# Mutating a minibinder against a BrnT family toxin

Target, a BrnT family toxin from a Planctomycetota bacterium: MRIVWDSEKETANLERHGIDFATAAQVFADPQAVTDYDADHSRDGEDRWTTIGLAGGLLILVRVTWTDRDGDDEMRIISARPADPRDRTIYLQG

Starting binder: QRRLFSSSVRRFVRQVRALLRRFRSRRENSSRDLTDERFLRALRAAFKVHFRANPEISREDVEDLFDELAGAFERAGYDVDDVREVIFEAYERR

Predicted starting complex, target first:
């Protein structure tokens, strides 16, 4: 399973949210990460998922939005940002 | 005899049960076929992240996870064979 992203989206995300996608990808190695369906941002033909987990060497809690295709072995990062208070509550409650 | 689950595995089991409750509510208000497909994709995504974060997980561990959750899937009205196929395909492609 591969983690992939668009470099232009990574640059924009770094400017907007202060997190690059190489850092964001670390959430997928967090055994405590929480993944859920992102109903607000999913659309026909593209399901989107949110994963909340630790990144930056376990120092930063991050919310990562990502997608896959049916039958694909890819996890494509779309955006990432520091966890807000609701995200922190979700992560701590599990 | 029941196996003891680690704290991270127990947390993951709770996350899957929470996911199941969310999709069960949607199933009552929507087309069963579309909701079941979305649940199976959501389940696949959750297990993909779990396997990524736990690369040493054995097939026996996955059997134990499935056995722990099987009753909940059945009570929610999902075909347990379909759920099993999704989980173990995700394991084989990890």
């Amino acid at each position: 399973m591969r983690i992939v992203w668009d470099s232009e989206k990574e640059t924009a995300n770094l400017e907007r949210h202060g997190i690059d996608f190489a850092t964001a990808a670390q959430v997928f190695a967090d055994p405590q990460a929480v993944t859920d369906y992102d109903a607000d941002h999913s659309r026909d033909g593209e399901d989107r998922w949110t994963t909340i987990g630790l990144a930056g060497g376990l120092l930063i809690l991050v919310r990562v939005t990502w997608t896959d295709r049916d039958g694909d072995d890819e996890m494509r990062i779309i955006s990432a940002r520091p966890a807000d208070p609701r995200d922190r509550t979700i992560y701590l409650q599990g | 005899q029941r196996r003891l689950f680690s704290s991270s595995v127990r947390r993951f089991v709770r996350q899957v049960r929470a996911l199941l409750r969310r999709f069960r509510s949607r199933r009552e208000n929507s087309s069963r076929d579309l909701t079941d497909e979305r649940f199976l994709r959501a389940l696949r995504a959750a297990f993909k992240v779990h396997f990524r974060a736990n690369p040493e997980i054995s097939r026996e561990d996955v059997e134990d996870l499935f056995d722990e959750l099987a009753g909940a899937f059945e009570r929610a009205g999902y075909d347990v064979d379909d759920v099993r196929e999704v989980i173990f395909e995700a394991y084989e492609r990890r």

All structures and outcomes here are computed predictions, not experimental measurements.

## Trial 1: S8W, V49R, R52W

In the starting binder, S8 on helix 1 touched target P31. On helix 2, V49 lay against target F28, T35 and W66, and R52 against I3 and F28. The variant scored below the baseline (the best design so far, replaced only when outscored). It could not be placed reliably, perhaps because of added bulk or a charge among aromatic rings.

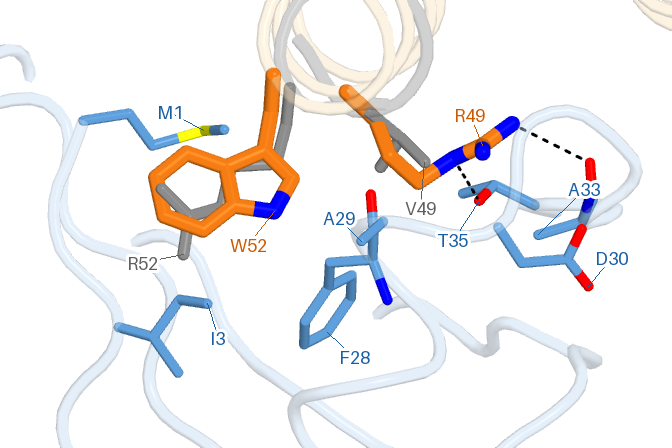
V49R and R52W near target I3, F28 and T35, with old side chains gray, new ones orange and target residues blue. The close-ups each come from a single predicted structure, whose polar contacts are dashed; only those that persist from model to model count as bonds in the text.

## Trial 2: R41E

Binder R41, on helix 2, formed a salt bridge with target D47 and rested against W49. The predicted effect of glutamate was strongly negative. No dependable complex emerged, probably because charge reversal turned attraction to D47 into repulsion.

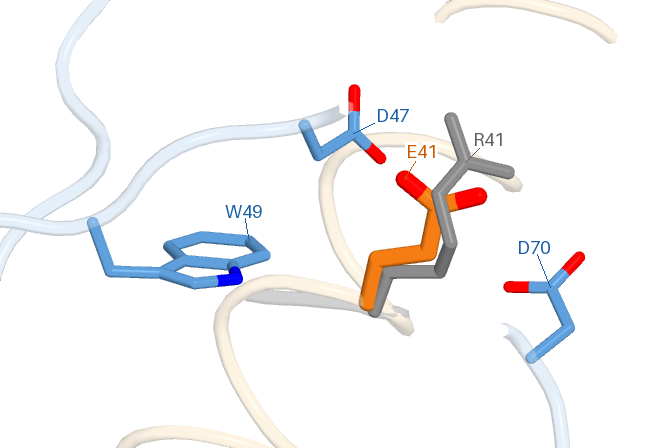
R41E overlaid on the earlier pose, with target D47, W49 and D70.

## Trial 3: S8Y, R11Y, R22Y

On binder helix 1, S8 touched target P31, R11 hydrogen-bonded to Q32 and the Y91 backbone, and R22 paired with D36. The calculation strongly disfavored the tyrosines, and the pose became uncertain. Tyrosine cannot reproduce arginine's charge or multiple hydrogen-bond donors, though no single mutation can be blamed.

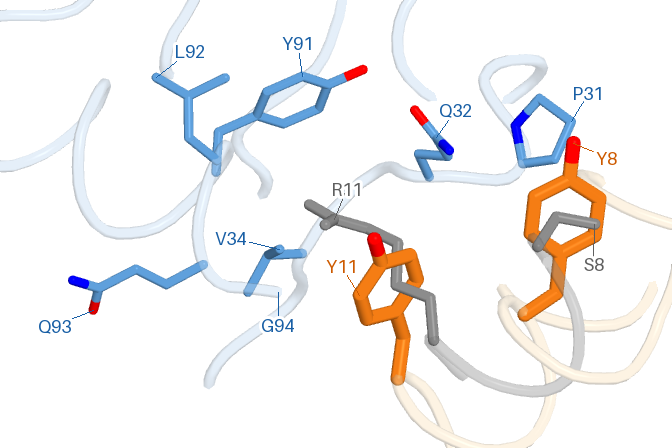
R11Y and S8Y near target P31, Q32 and Y91.

## Trial 4: S8A, A18R, R52L

Binder S8 touched target P31, A18 on helix 1 had no lasting contact, and R52 lay against target I3 and F28. Predicted binding improved, and all three mutations entered the baseline.

A8 kept the P31 contact, R18 hydrogen-bonded to the target's G94 backbone, and L52 nestled against M1, F28 and M75. Leucine plausibly suits that nonpolar patch better than arginine, but the gain belongs to the set.

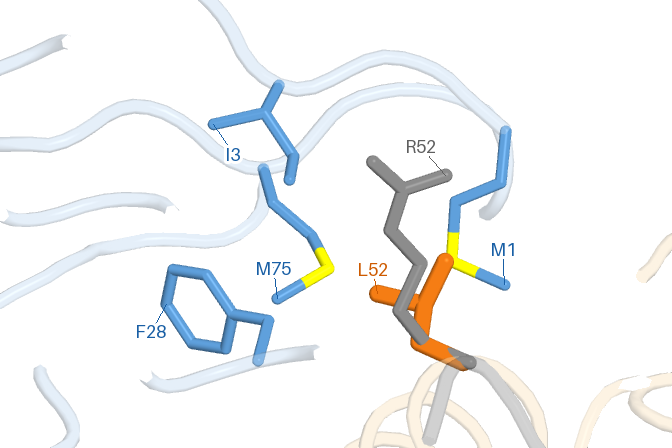
R52L with target M1, I3, F28 and M75.

## Trial 5: L52P

Binder L52 sat against target M1, F28 and M75. With proline, the design was predicted to bind worse.

P52 made no lasting contact, and the pose shifted. Binder Q15, R18 and L19 gained contacts with target D36 or Y37, while R11 and Q15 lost hydrogen bonds to the target backbone. Proline probably both vacated the nonpolar patch and distorted helix 2.

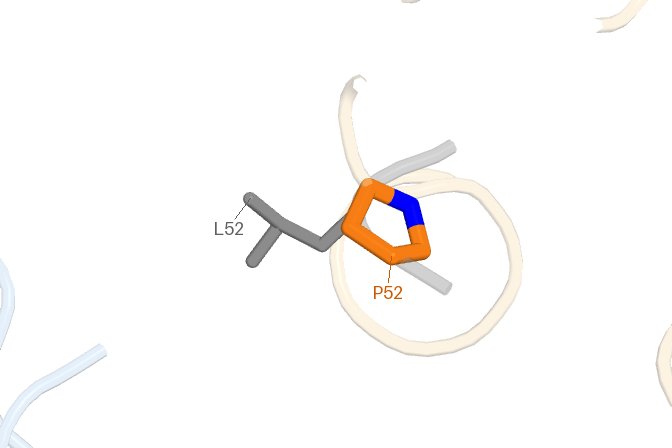
L52P, with the old binder overlaid on the new pose and no target residue close enough to draw.

## Trial 6: N54P

Binder N54, in the loop after helix 2, only grazed target P31. The proline variant scored far below the baseline and lacked a reliable pose. So faint a contact hardly explains this. Proline may instead have constrained neighboring binder A53, whose backbone hydrogen-bonded to that of target F28.

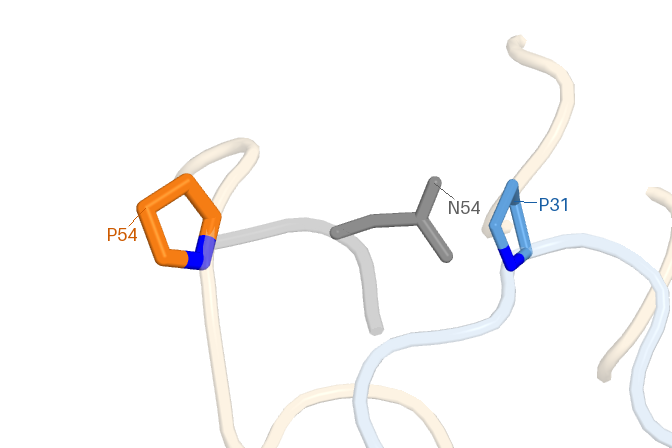
N54P beside target P31.

## Trial 7: A8T, R38Y, V49W

Binder A8 touched target P31, R38 on helix 2 hydrogen-bonded to Y37, and V49 lay against F28, T35 and W66. Predicted binding was greatly reduced, with no trustworthy pose. Tryptophan may be too large for valine's niche, although the other mutations could have contributed.

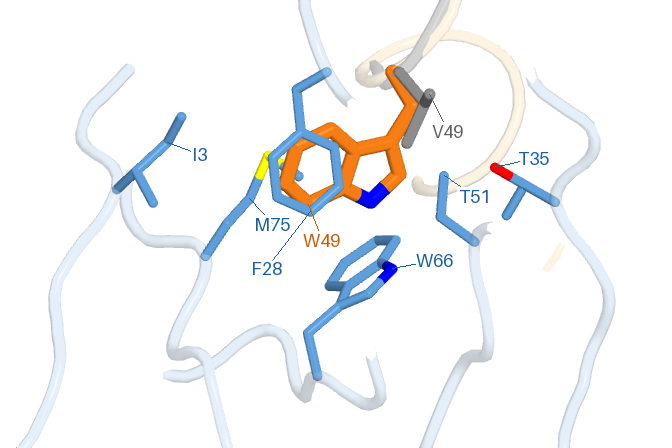
V49W overlaid on the earlier pose, among target F28, T35, W66 and M75.

## Trial 8: A42K, V49N, R93L

Binder A42 on helix 2 rested against target W49, V49 occupied its niche by W66, and R93 on helix 4 paired with target D73. This combination was heavily disfavored by the calculation, and its placement was uncertain. Crowding at W49, a polar amide in the niche and the removed charge are all possible causes.

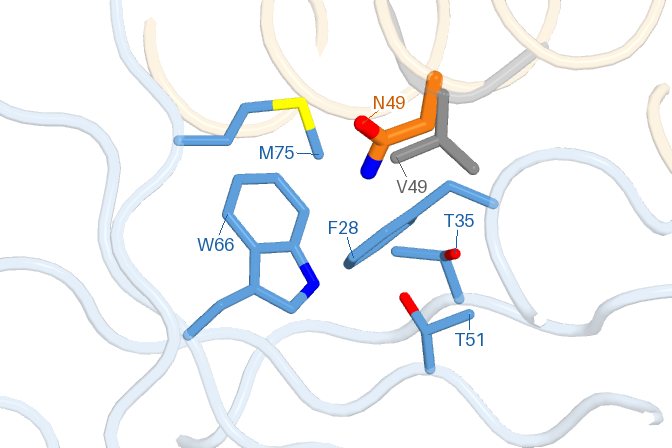
V49N overlaid on the earlier pose, near target F28, T35 and W66.

## Trial 9: A8M

Binder A8 touched target P31. Methionine left predicted binding essentially unchanged and was not retained. M8 made the same contact, suggesting room for a longer, flexible side chain but little to gain from it.

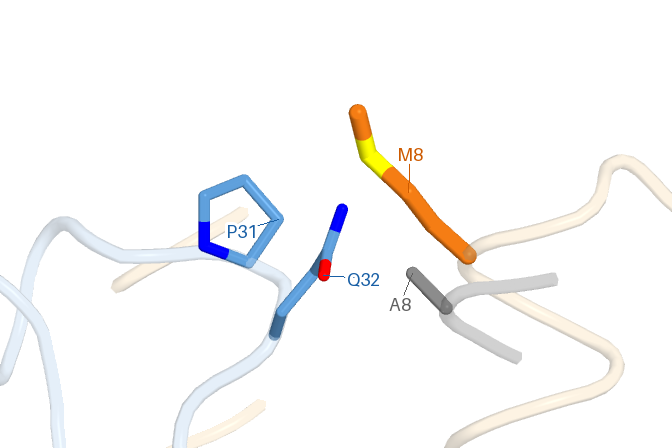
A8M beside target P31 and Q32.

## Trial 10: F23L

Binder F23, on helix 1, leaned on target Y37. The leucine variant scored about level with the baseline, so F23 stayed. L23 had no persistent target contact, implying that the aromatic pairing contributed little.

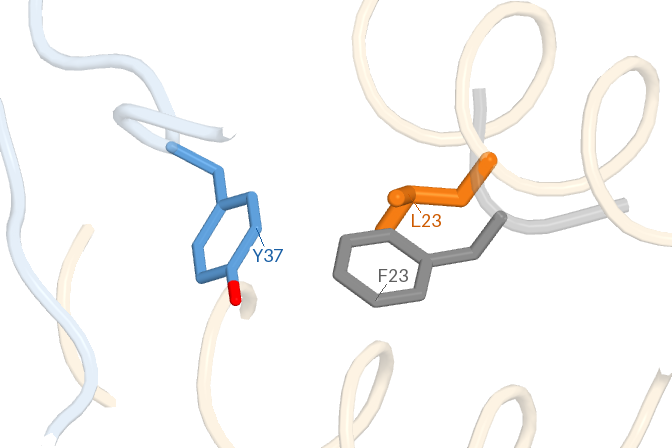
F23L near target Y37.

## Trial 11: R11K, R38Q, A53W

Binder R11 hydrogen-bonded to target Q32 and Y91, and R38 to Y37. A53, ending helix 2, touched target A29 and shared a backbone hydrogen bond with F28. The variant was predicted to bind far worse and could not be positioned reliably. Lysine keeps the charge but lacks arginine's branched donor group, and tryptophan may obstruct the close backbone approach. These effects were not separated.

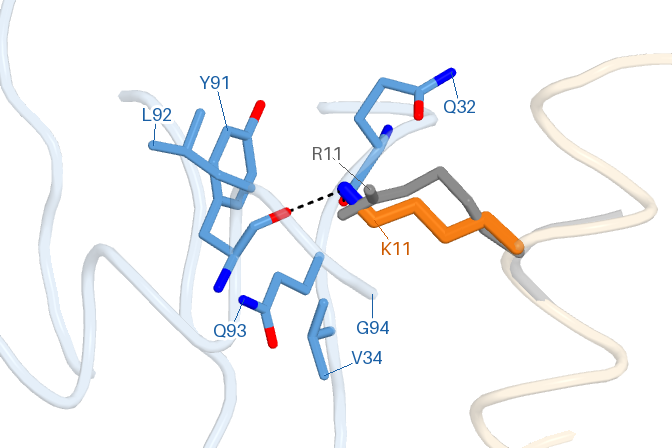
R11K near target Q32, Y91 and G94.

## Trial 12: A42K, R44N, V49S

On binder helix 2, A42 touched target W49, R44 brushed D68 and D72, and V49 contacted F28, T35 and W66. The predicted effect was strongly negative, leaving no credible pose. Serine would offer the niche less nonpolar surface, but A42K, shared with trial 8, could also be responsible.

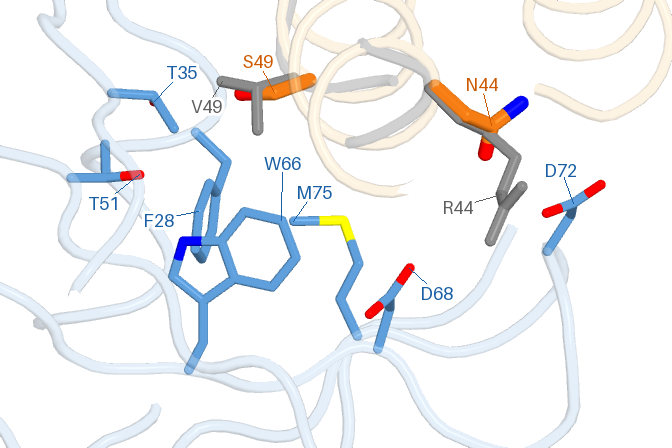
V49S and R44N overlaid on the earlier pose, with target F28, W66, D68 and D72.

## Trial 13: V49E

Binder V49 lay against target F28, T35 and W66. Glutamate alone scored far below the baseline, with no dependable pose. Burying a carboxylate among nonpolar groups is probably costly. This isolated result fits the earlier variants in suggesting that the niche prefers a compact hydrophobic residue.

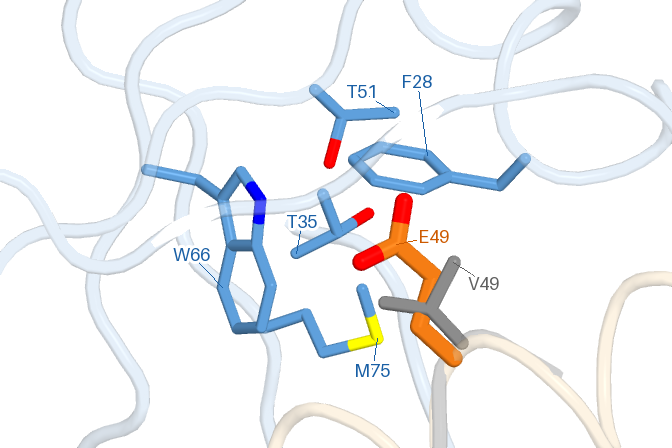
V49E overlaid on the earlier pose, among target F28, T35, W66 and M75.

## Trial 14: L19A, R26E, R93K

On binder helix 1, L19 grazed target D36 and Y37, and R26 grazed A39. Binder R93 formed a salt bridge with target D73. Predicted binding was reduced.

A19 and E26 made no lasting contacts, K93 paired with target D72 instead, and binder F23 lost Y37. Several small losses may have added up, and glutamate may suit this acidic surface poorly.

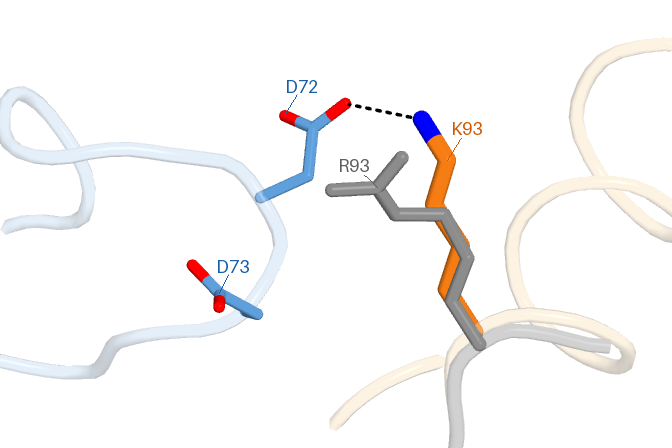
R93K with target D72 and D73.

## Trial 15: F23Y

Binder F23 rested against target Y37. The calculation was indifferent to tyrosine, and the baseline stood. Y23 only skimmed Y37, again suggesting that this contact was dispensable.

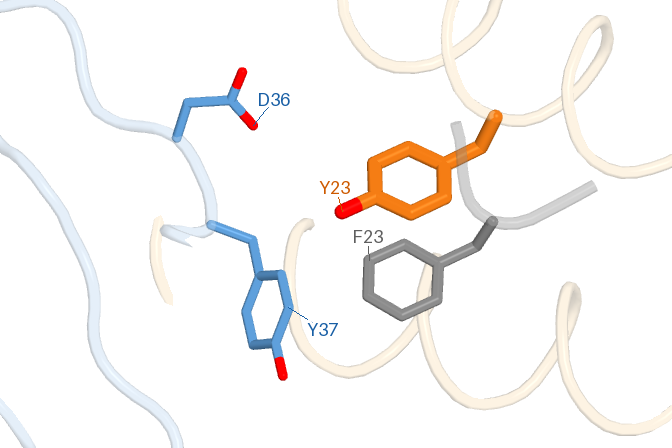
F23Y near target D36 and Y37.

## Trial 16: R11E, R18Q, F23M

Binder R11 hydrogen-bonded to target Q32 and Y91, R18 bonded to the G94 backbone, and F23 touched Y37. The variant was predicted to bind much worse, and its pose was unresolved. Since position 23 had tolerated other changes, the lost arginines are likelier causes. Glutamate in particular cannot donate hydrogen bonds to backbone carbonyls.

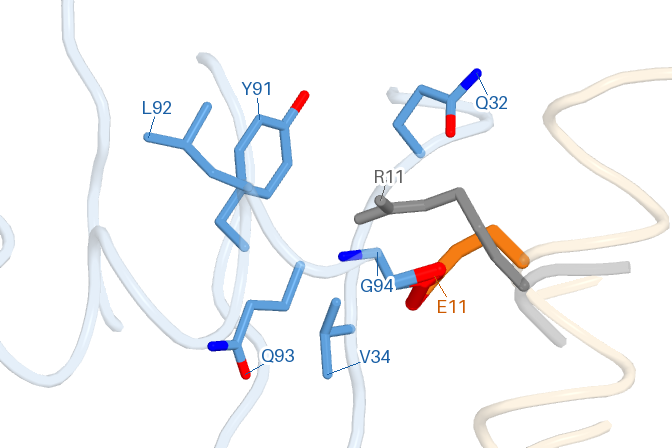
R11E near target Q32, Y91 and G94.

## Trial 17: A45T

Binder A45, on helix 2, sat against target W49 and W66. Threonine was strongly favored by the calculation and joined the baseline.

T45 kept both tryptophan contacts and added a hydrogen bond to target D68. Its methyl and hydroxyl groups appear well matched to a site where aromatic rings border a carboxylate.

Elsewhere, binder S7 gained a hydrogen bond to target Q32, L19 settled against Y37, and R18 exchanged G94 for a salt bridge with D36. Binder V49 lost target F28, and R93 lost D73. The gain may therefore partly reflect wider adjustments.

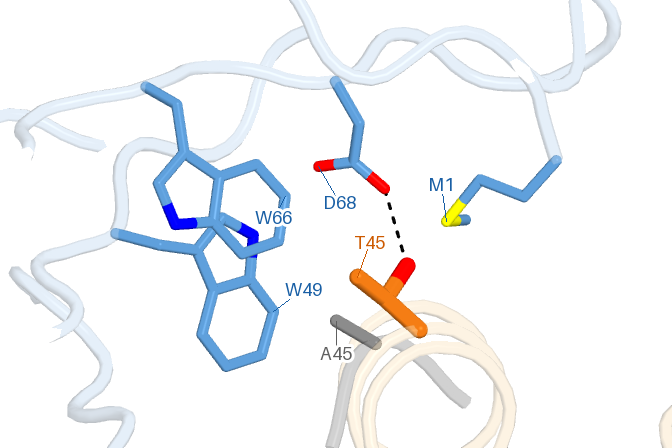
A45T with target W49, W66 and D68.

## Trial 18: R10L, R14N, R44K

Binder R10 on helix 1 and R44 on helix 2 had no lasting target contacts, while R14 on helix 1 brushed target Q93 and G94. The predicted effect was negligible, and the mutations were not kept.

L10 and K44 remained unengaged, N14 grazed target G94, and binder R26 lost a hydrogen bond to the A39 backbone. These three arginines appear to have been peripheral.

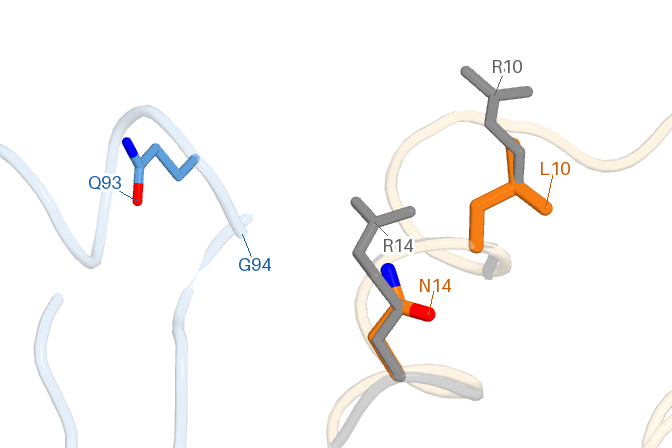
R14N and R10L near target Q93 and G94.

## Trial 19: R22E, R41V, N54A

Binder R22 paired with target D36 and hydrogen-bonded to the Y37 backbone. R41 paired with target D47 and touched D70, while N54 grazed P31. The variant scored far below the baseline.

E22 touched target A39, V41 only brushed D68, and A54 had no lasting contact. Binder R14, R44 and A46 gained contacts with target G94, D73 and W49, respectively, but S7, A8 and R11 lost interactions around P31 and Q32. Removing the salt bridges to D36 and D47 probably drove the decline, consistent with trial 2.

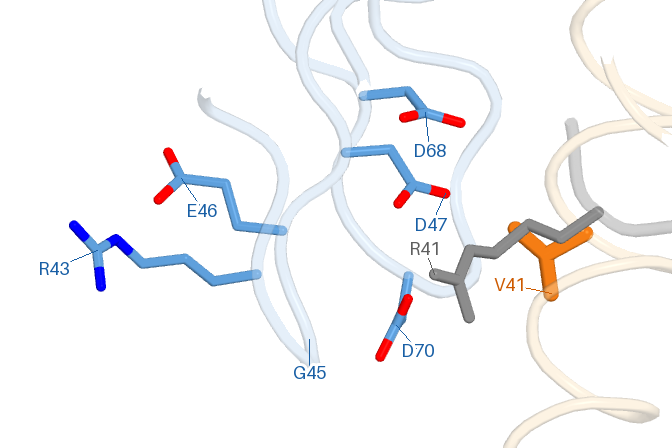
R41V near target D47, D68 and D70.

## What this target wants from a binder

The best design came from trial 17. It carried S8A, A18R, A45T and R52L, scored far above the start and had a confidently predicted interface.

Final binder: QRRLFSSAVRRFVRQVRRLLRRFRSRRENSSRDLTDERFLRALRTAFKVHFLANPEISREDVEDLFDELAGAFERAGYDVDDVREVIFEAYERR

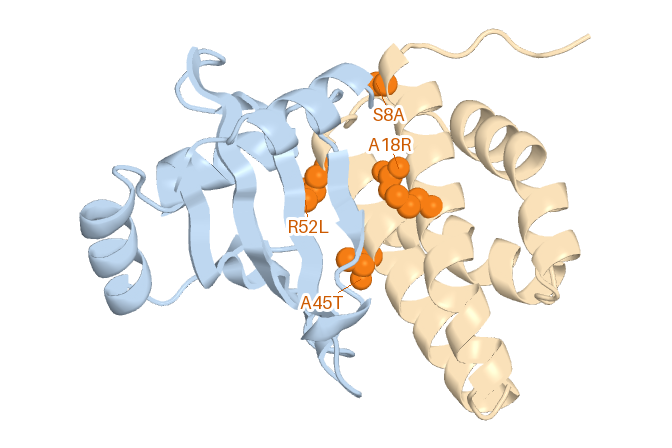
The final complex, with the target pale blue, the binder pale orange and side chains differing from the start as orange spheres.

On binder helix 2, the predictions favor threonine at 45 between the target's tryptophans and D68, arginine at 41 facing D47, and compact valine at 49 against W66 and M75. Single mutations support each choice. Leucine at 52 suits the patch by target M75, and alanines at 42 and 53 allow a close approach, though the evidence for these is less direct.

On binder helix 1, the predictions favor arginine at 11 for target Q32 and the Y91 backbone, and at 18 and 22 for D36, although these were only changed in combinations. Binder Q15 adds hydrogen bonds to the target's A33 and T35 backbone but was never varied. Positions 8, 10, 14, 23 and 44 tolerated some substitutions without predicted gain.

The calculations argue against acidic residues facing the target's aspartates, charge at binder position 49, and proline at 52 or 54. Bulky or polar replacements at 42 and 49, and tryptophan at 53, also appeared only in disfavored combinations.